# Recognising a helical face of a GatB/YqeY domain

A methionine lies on a helical face of this GatB/YqeY domain-containing protein, its flexible, nonpolar side chain set among lysines and arginines. A helical minibinder of 92 residues is modelled against this surface, and a ranked series of its variants shows how the site responds to different side chains. Every structure and binding outcome here is a computed prediction, with no measured affinity behind it.

Target sequence: MSLNIQDRLQDDMKQAMRSREKERLSVIRSVKAALQNESIKAGSSLSEDEVLTVLNREMKQRKESLYEFEQADRKDLCDKMAFEMEVLADYLPSQLTDEELQAIVDETIEETGAESKAQMGKVMGAIMPKVKGRADGNQVKELVQKSLS

Starting binder sequence: PPPSLLDQLMDSADRTARRLTRRVFRNEIGDDMGEVIERARDDYIAEAARRARDAGDDDVEQSIAIGMEYFGILLSEVIALHRALAERRAAQ

Here is the predicted structure of the unmutated complex.
Amino acid sequence: MSLNIQDRLQDDMKQAMRSREKERLSVIRSVKAALQNESIKAGSSLSEDEVLTVLNREMKQRKESLYEFEQADRKDLCDKMAFEMEVLADYLPSQLTDEELQAIVDETIEETGAESKAQMGKVMGAIMPKVKGRADGNQVKELVQKSLS
Amino acid sequence: PPPSLLDQLMDSADRTARRLTRRVFRNEIGDDMGEVIERARDDYIAEAARRARDAGDDDVEQSIAIGMEYFGILLSEVIALHRALAERRAAQ
Repeated sequence: MSLNIQDRLQDDMKQAMRSREKERLSVIRSVKAALQNESIKAGSSLSEDEVLTVLNREMKQRKESLYEFEQADRKDLCDKMAFEMEVLADYLPSQLTDEELQAIVDETIEETGAESKAQMGKVMGAIMPKVKGRADGNQVKELVQKSLS
Repeated sequence: PPPSLLDQLMDSADRTARRLTRRVFRNEIGDDMGEVIERARDDYIAEAARRARDAGDDDVEQSIAIGMEYFGILLSEVIALHRALAERRAAQ
């Protein structure tokens, strides 16, 4: 049976401590702290979808930091961010390819019966649950607009 | 093969932290958190010493150091959870 993401994080934390991987341990602890903060806000344990939302937010923050460190010519901090992003990527699902996403867009347009951009809201409401966590929302929106043109 | 001393210590830490976390969600600790944590640490140290006496060729000093660090991390997570939930309940 597959472990859920939080179980994998716990197991990986133990392994990082066994192996004395201090930098990997630091990333895992940061992610676990972010997940705990979100659980506190929710007042309950997080669903797997909520965990993915948090992980994507953590990834986005690191992408933004990487850009800032590049502008400041801080190669050491860029390398740190790249490493942290690599660790986080292990916990995220495989992203939909452009072909996979286009197929879902086409299928959803057919299912909703949408014929024009005026019905874009109908398509977006139906497609977002299918692609959440696996595709960029702006990219999905652009593909739906293009396909309804 | 039998679990290493470090594996045993990490498993023990996990079990204790899970029990404390359940008590926190059930609002069973209240103002006693300091005493609860102090007792949990004392019990863990005693258990670590007991298991170390039965350890074979394991690096006992390093295993205890890592186990104590791991347990400390888990306890800090429990303390943070307890504080945050207590604050939420007081605000309601």

The methionine is the target's M17, and I66, E69, Y70 and I73 of the binder's third helix gather around it. The binder's first helix runs alongside, meeting the target's Q10, K14 and R18. Farther on, the third helix follows a second target helix from R29 to K41. In each round, a substitution is made in the parent sequence, meaning the best design so far, and the variant is compared with that parent.

## The third helix along the target

Round 1 makes the substitution Q62Y in the binder's third helix, where the glutamine only grazes the target's loop residue R20. The variant is predicted to bind more weakly than the parent sequence. The tyrosine rests against R20 and forms a hydrogen bond to the backbone of the target's R18. These added contacts do not explain the decline, and Q62 stays.

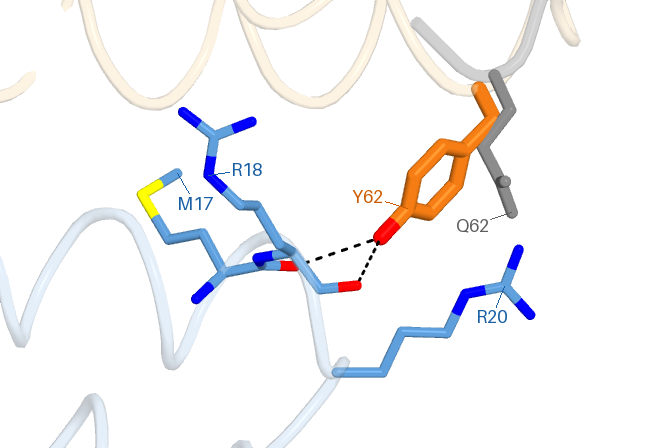
Q62Y is shown with the old side chain in gray, the new one in orange, and target residues M17, R18 and R20 in blue. Here and below, any dashes link polar atoms that lie close in one sampled model; only those that persist from model to model count as bonds in the text.

Round 2 tests E69I, replacing a glutamate that lies against the target's M17. This design is also predicted to bind more weakly, and it is set aside. Isoleucine still touches M17, while the binder's F25 gains a contact with the target's S44. The contacts offer no clear cause, though a side chain branched at the beta carbon may suit this helical position less well than glutamate.

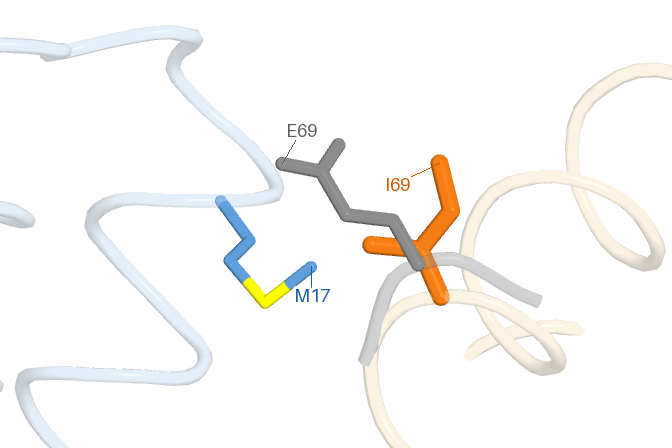
E69I is shown beside the target's M17.

In round 3, E77Y replaces a glutamate that forms a salt bridge with the target's K32 and a backbone hydrogen bond with its Q36. The variant is predicted to bind about as tightly as the parent sequence, which keeps E77. Tyrosine preserves the backbone bond, lies along K32 and Q36, and hydrogen-bonds to the backbone of the target's R29. These contacts plausibly make up for the lost charge pair.

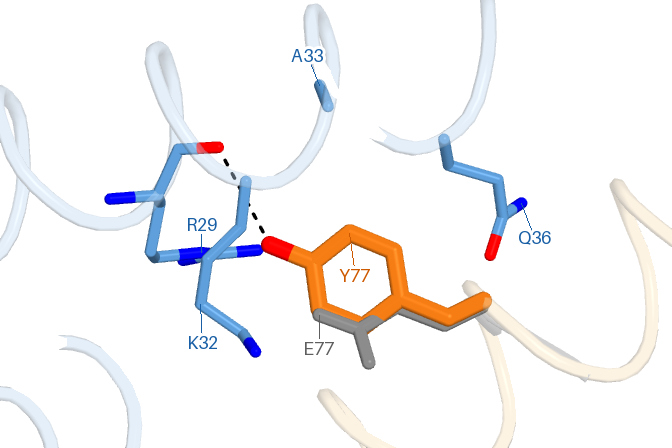
E77Y appears with target residues R29, K32, A33 and Q36.

## Around the target's Q10 and K14

Round 4 moves to the binder's first helix with D14L. The aspartate hydrogen-bonds to the target's Q10 and forms a salt bridge with its K14. With leucine there, the design is predicted to bind more weakly, so D14 is retained. Leucine touches Q10 but can make neither polar interaction, which probably accounts for the loss. Elsewhere, the binder's L6 meets the target's R18, and the binder's R88 loses its hydrogen bond to the backbone of the target's I40.

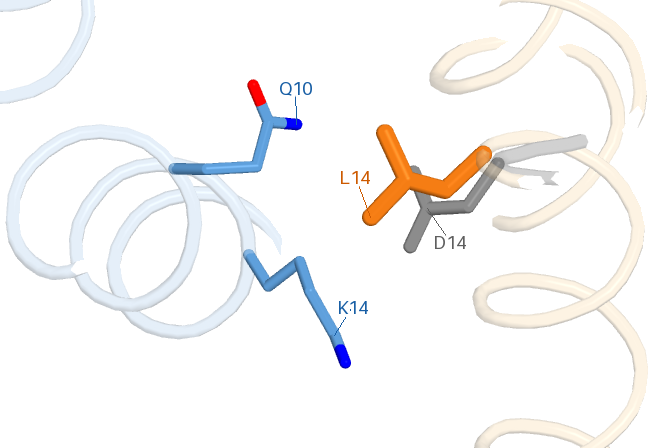
D14L is shown opposite the target's Q10 and K14.

Round 5 introduces Y70T in the third helix. The tyrosine spreads across the target's M13, K14 and M17 and forms a hydrogen bond with Q10. The threonine variant is predicted to bind more weakly and is not kept. Its short side chain only brushes M13 and M17, suggesting that it cannot span the space the ring fills. The surroundings shift too: binder D14 comes close to the like-charged target D11, binder R18 pairs with target D7, and binder F25 touches target S44.

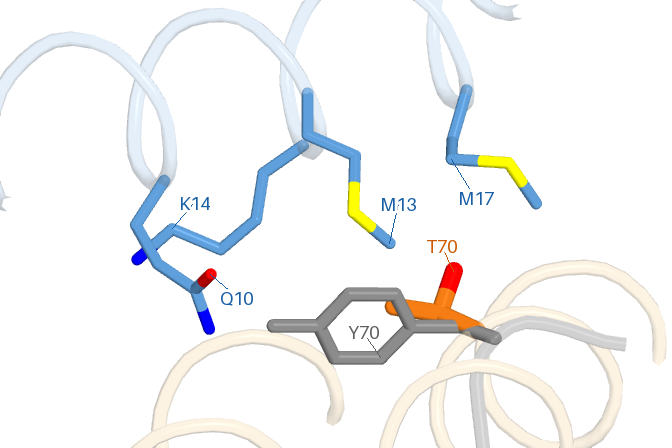
Y70T is drawn among target residues Q10, M13, K14 and M17.

Round 6 tries Y70Q, again replacing the ring that covers the target's M13, K14 and M17 and bonds to Q10. This variant is predicted to bind far more weakly, and the tyrosine stays. No reliable bound arrangement emerges, so the glutamine's contacts cannot be described. One reasonable inference is that a flexible polar amide substitutes poorly for a broad aromatic surface beside methionines.

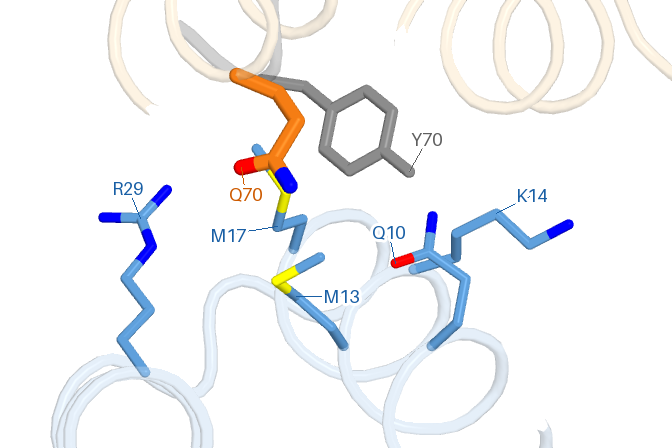
Y70Q is shown with the target's Q10, M13, K14, M17 and R29.

In round 7, M10F replaces a methionine of the binder's first helix that leans on the target's K14. The resulting design is predicted to bind more tightly and becomes the parent sequence. Phenylalanine keeps the contact with K14, and the binder's L6 now settles against the target's R18. Lysine carries its charge at the end of a hydrocarbon stem, and a flat, rigid ring may cover that stem better than a flexible methionine does.

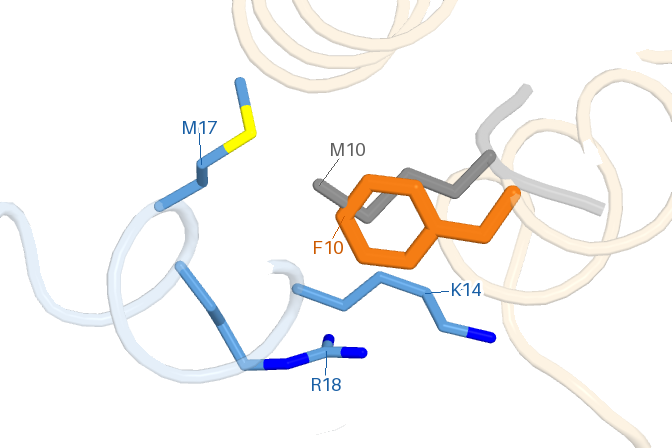
M10F appears beside target residues K14, M17 and R18.

## Beside the target's M13

Round 8 makes I73D in the binder's third helix, where isoleucine touches the target's M13, M17 and R29. The variant is predicted to bind about as tightly as the parent sequence, so I73 remains. Aspartate keeps the M13 contact, gives up M17 and forms a salt bridge with R29, as does the binder's E69. Meanwhile, binder D14 loses its hydrogen bond to target Q10, and binder L81 parts from target I40. The new charge pairs appear to offset these losses.

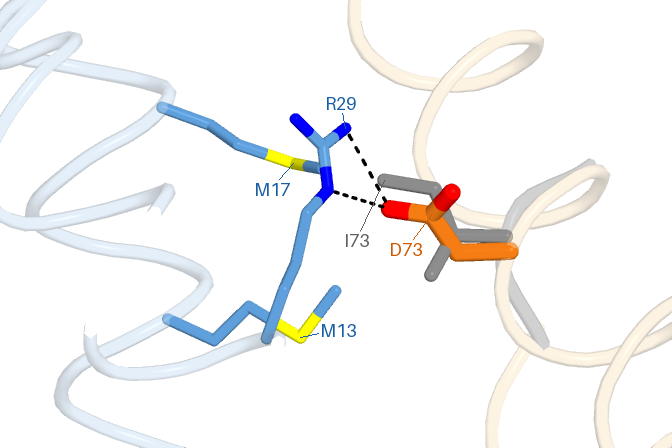
I73D is shown with the target's M13, M17 and R29.

Round 9 tests L74I at the next binder position, where leucine makes only glancing contact with the target's Q10 and M13. Predicted binding is essentially unchanged, and the substitution is not carried forward. Isoleucine touches the same residues just as lightly, although the hydrogen bond from binder D14 to target Q10 is lost. Exchanging isomers probably matters little where neither engages the target closely.

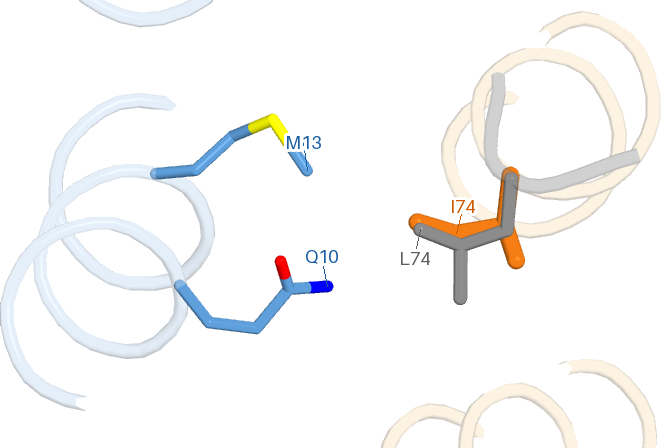
L74I is drawn near target residues Q10 and M13.

## The target helix from Q10 to R18

In round 10, L6Q replaces the leucine near the start of the binder's first helix that rests on the target's R18. The glutamine variant is predicted to bind more weakly, leaving L6 in place. A hydrogen bond to R18 takes over from the nonpolar contact. Water competes well for such bonds at the edge of an interface, so this one may be worth less than covering the arginine with a leucine.

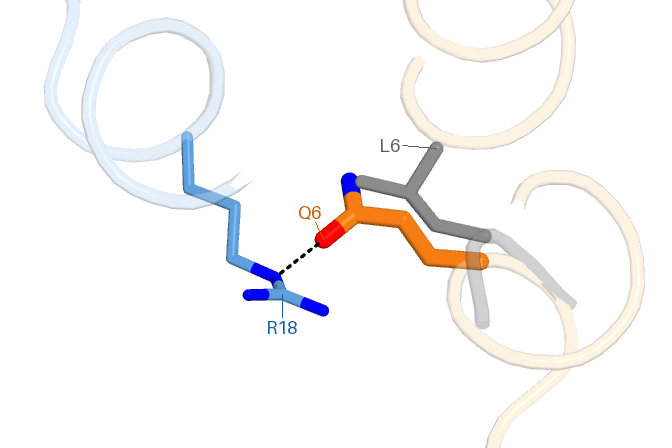
L6Q is shown next to the target's R18.

Round 11 introduces D14N, changing the binder aspartate that bonds to the target's Q10 and pairs with its K14. The design is predicted to bind far more weakly and is dropped. Asparagine has nearly the same shape and keeps the Q10 hydrogen bond, but the salt bridge disappears. Since D14L also removes that bridge, the negative charge is the likely requirement. The contacts do not explain why the decline is steeper with asparagine, and the two variants have different parents.

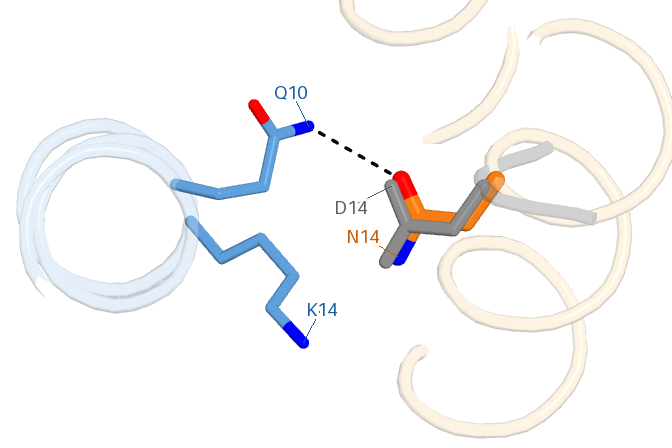
D14N appears opposite target residues Q10 and K14.

Round 12 makes Y70N at the binder tyrosine that reaches the target's Q10 across M13, K14 and M17. Compared with the parent sequence, the variant is predicted to bind more weakly, and Y70 is kept. Asparagine holds on to M17 alone. Threonine, glutamine and asparagine can all form hydrogen bonds, so their shared shortcoming seems to be the lack of the ring's reach and surface. Size alone does not explain why glutamine brings the largest decline.

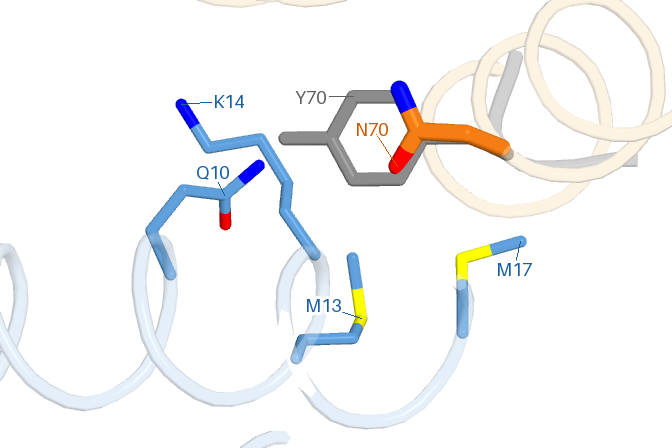
Y70N is shown among the target's Q10, M13, K14 and M17.

## The target loop at G43 and S44

Round 13 tests F25E, toward the far end of the binder's first helix. In the parent sequence, this phenylalanine lies over the target's loop residues G43 and S44. The glutamate variant is predicted to bind about equally well and is not adopted. It makes no lasting contact with the target, which suggests that the phenylalanine's hold on the loop contributes little.

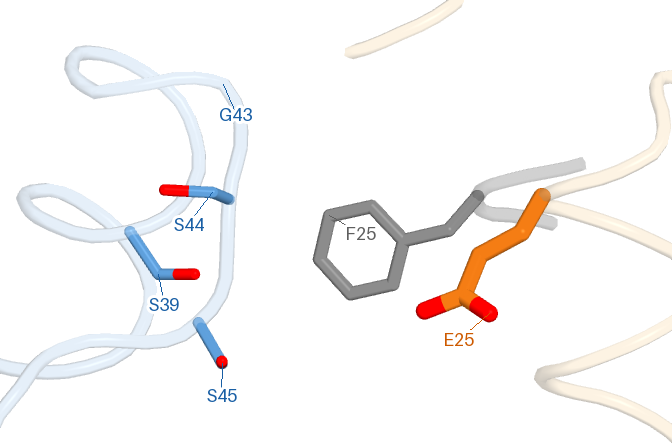
F25E is drawn with target residues S39, G43, S44 and S45.

In round 14, F25W replaces the same phenylalanine over the target's G43 and S44. This variant is predicted to bind more tightly, and it becomes the parent sequence, now carrying M10F+F25W. Tryptophan covers both loop residues and extends to S39 in the adjoining target helix. Glycine and serine leave the backbone accessible, and the larger ring probably spans enough of this surface to add what phenylalanine cannot.

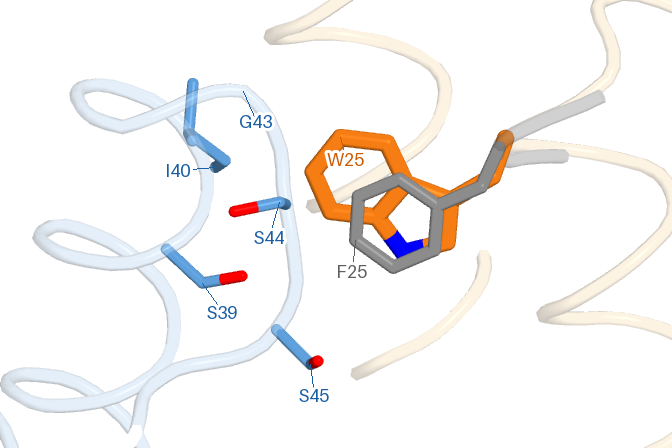
F25W is shown beside the target's S39, I40, G43, S44 and S45.

Round 15 makes W25R, replacing the binder tryptophan that covers the target's S39, G43 and S44. With arginine, the design is predicted to bind more weakly, so W25 stays. The new side chain hydrogen-bonds to S39 but no longer lies on the loop. The advantage of tryptophan therefore seems to come from broad contact, which a long side chain with a polar tip does not reproduce.

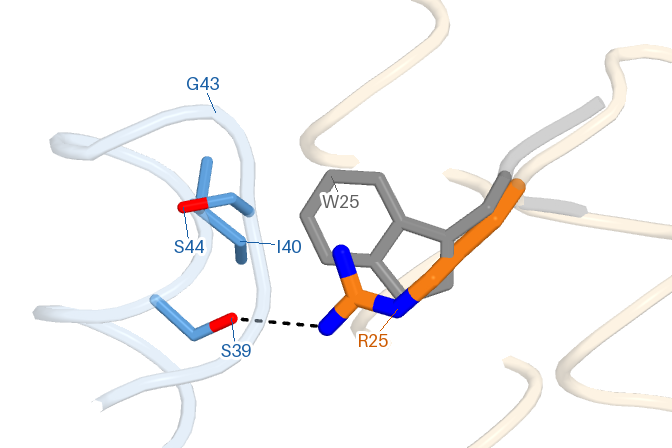
W25R appears with target residues S39, I40, G43 and S44.

## The target's basic side chains

Round 16 introduces F10G. In the current parent sequence, this binder phenylalanine sits against both K14 and R18 of the target. The variant is predicted to bind far more weakly and is discarded. Glycine scarcely reaches K14, and binder D14 now lies near the like-charged target D11. The lost packing is the likely cause, perhaps compounded by glycine's tendency to destabilise helices. Across glycine, methionine and phenylalanine, predicted binding improves with the size of the side chain.

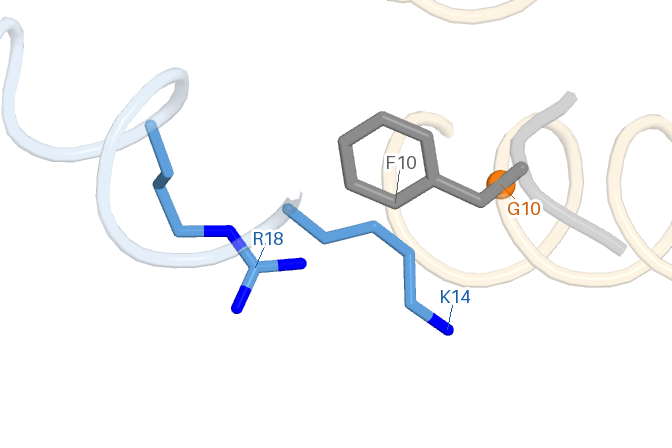
F10G is shown opposite the target's K14 and R18.

Round 17 tests S76D in the binder's third helix, where serine only skims the target's R29. The variant is predicted to bind about as tightly as the parent sequence, which keeps S76. Aspartate likewise stays at the fringe of R29 and forms no salt bridge. An opposite charge nearby apparently adds little unless it is placed to pair with the arginine.

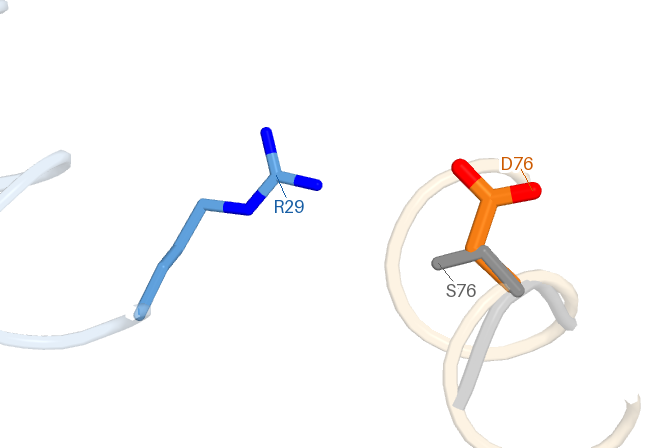
S76D is drawn near the target's R29.

## The interface as a whole

The best design in the series is M10F+F25W, from round 14. It is predicted to bind far more tightly than the starting design, and its interface is modelled with confidence.

Final binder sequence: PPPSLLDQLFDSADRTARRLTRRVWRNEIGDDMGEVIERARDDYIAEAARRARDAGDDDVEQSIAIGMEYFGILLSEVIALHRALAERRAAQ

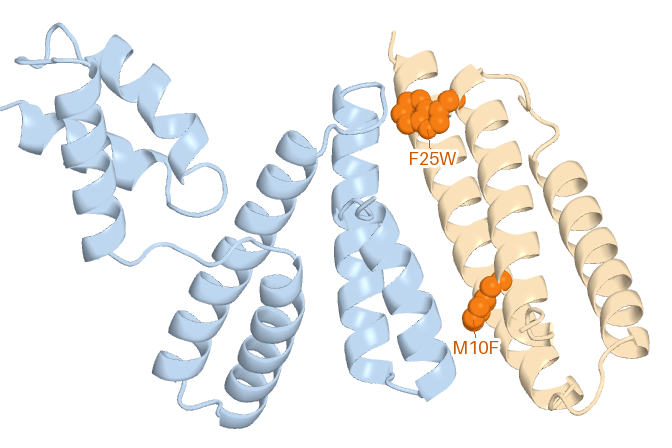
The whole final complex is shown with the target in pale blue, the binder in pale orange, and the substituted side chains F10 and W25 as orange spheres.

The predictions favor a binder whose interface rests on aromatic side chains and a well-placed acid. Binder Y70 covers the target's M13, K14 and M17 while bonding to Q10. Binder F10 lies against the target's K14 and R18, and binder D14 pairs with the charge of that same lysine. Binder W25 extends the interface over the target's S39, G43 and S44, and a nonpolar L6 is preferred against the target's R18.

Binder positions 73 and 77 look more permissive, since trading packing for a salt bridge, or the reverse, leaves predicted binding about the same. The lightly engaged positions 74 and 76 also tolerate the substitutions tried. The predictions argue against smaller polar residues at binder position 70, glycine at 10, loss of the negative charge at 14, and polar replacements for L6 or W25. They also disfavor tyrosine at 62 and isoleucine at 69, so extra bulk or hydrophobicity is no general remedy. Larger rings are favored where they can lie along the target's K14 or across its glycine and serine loop.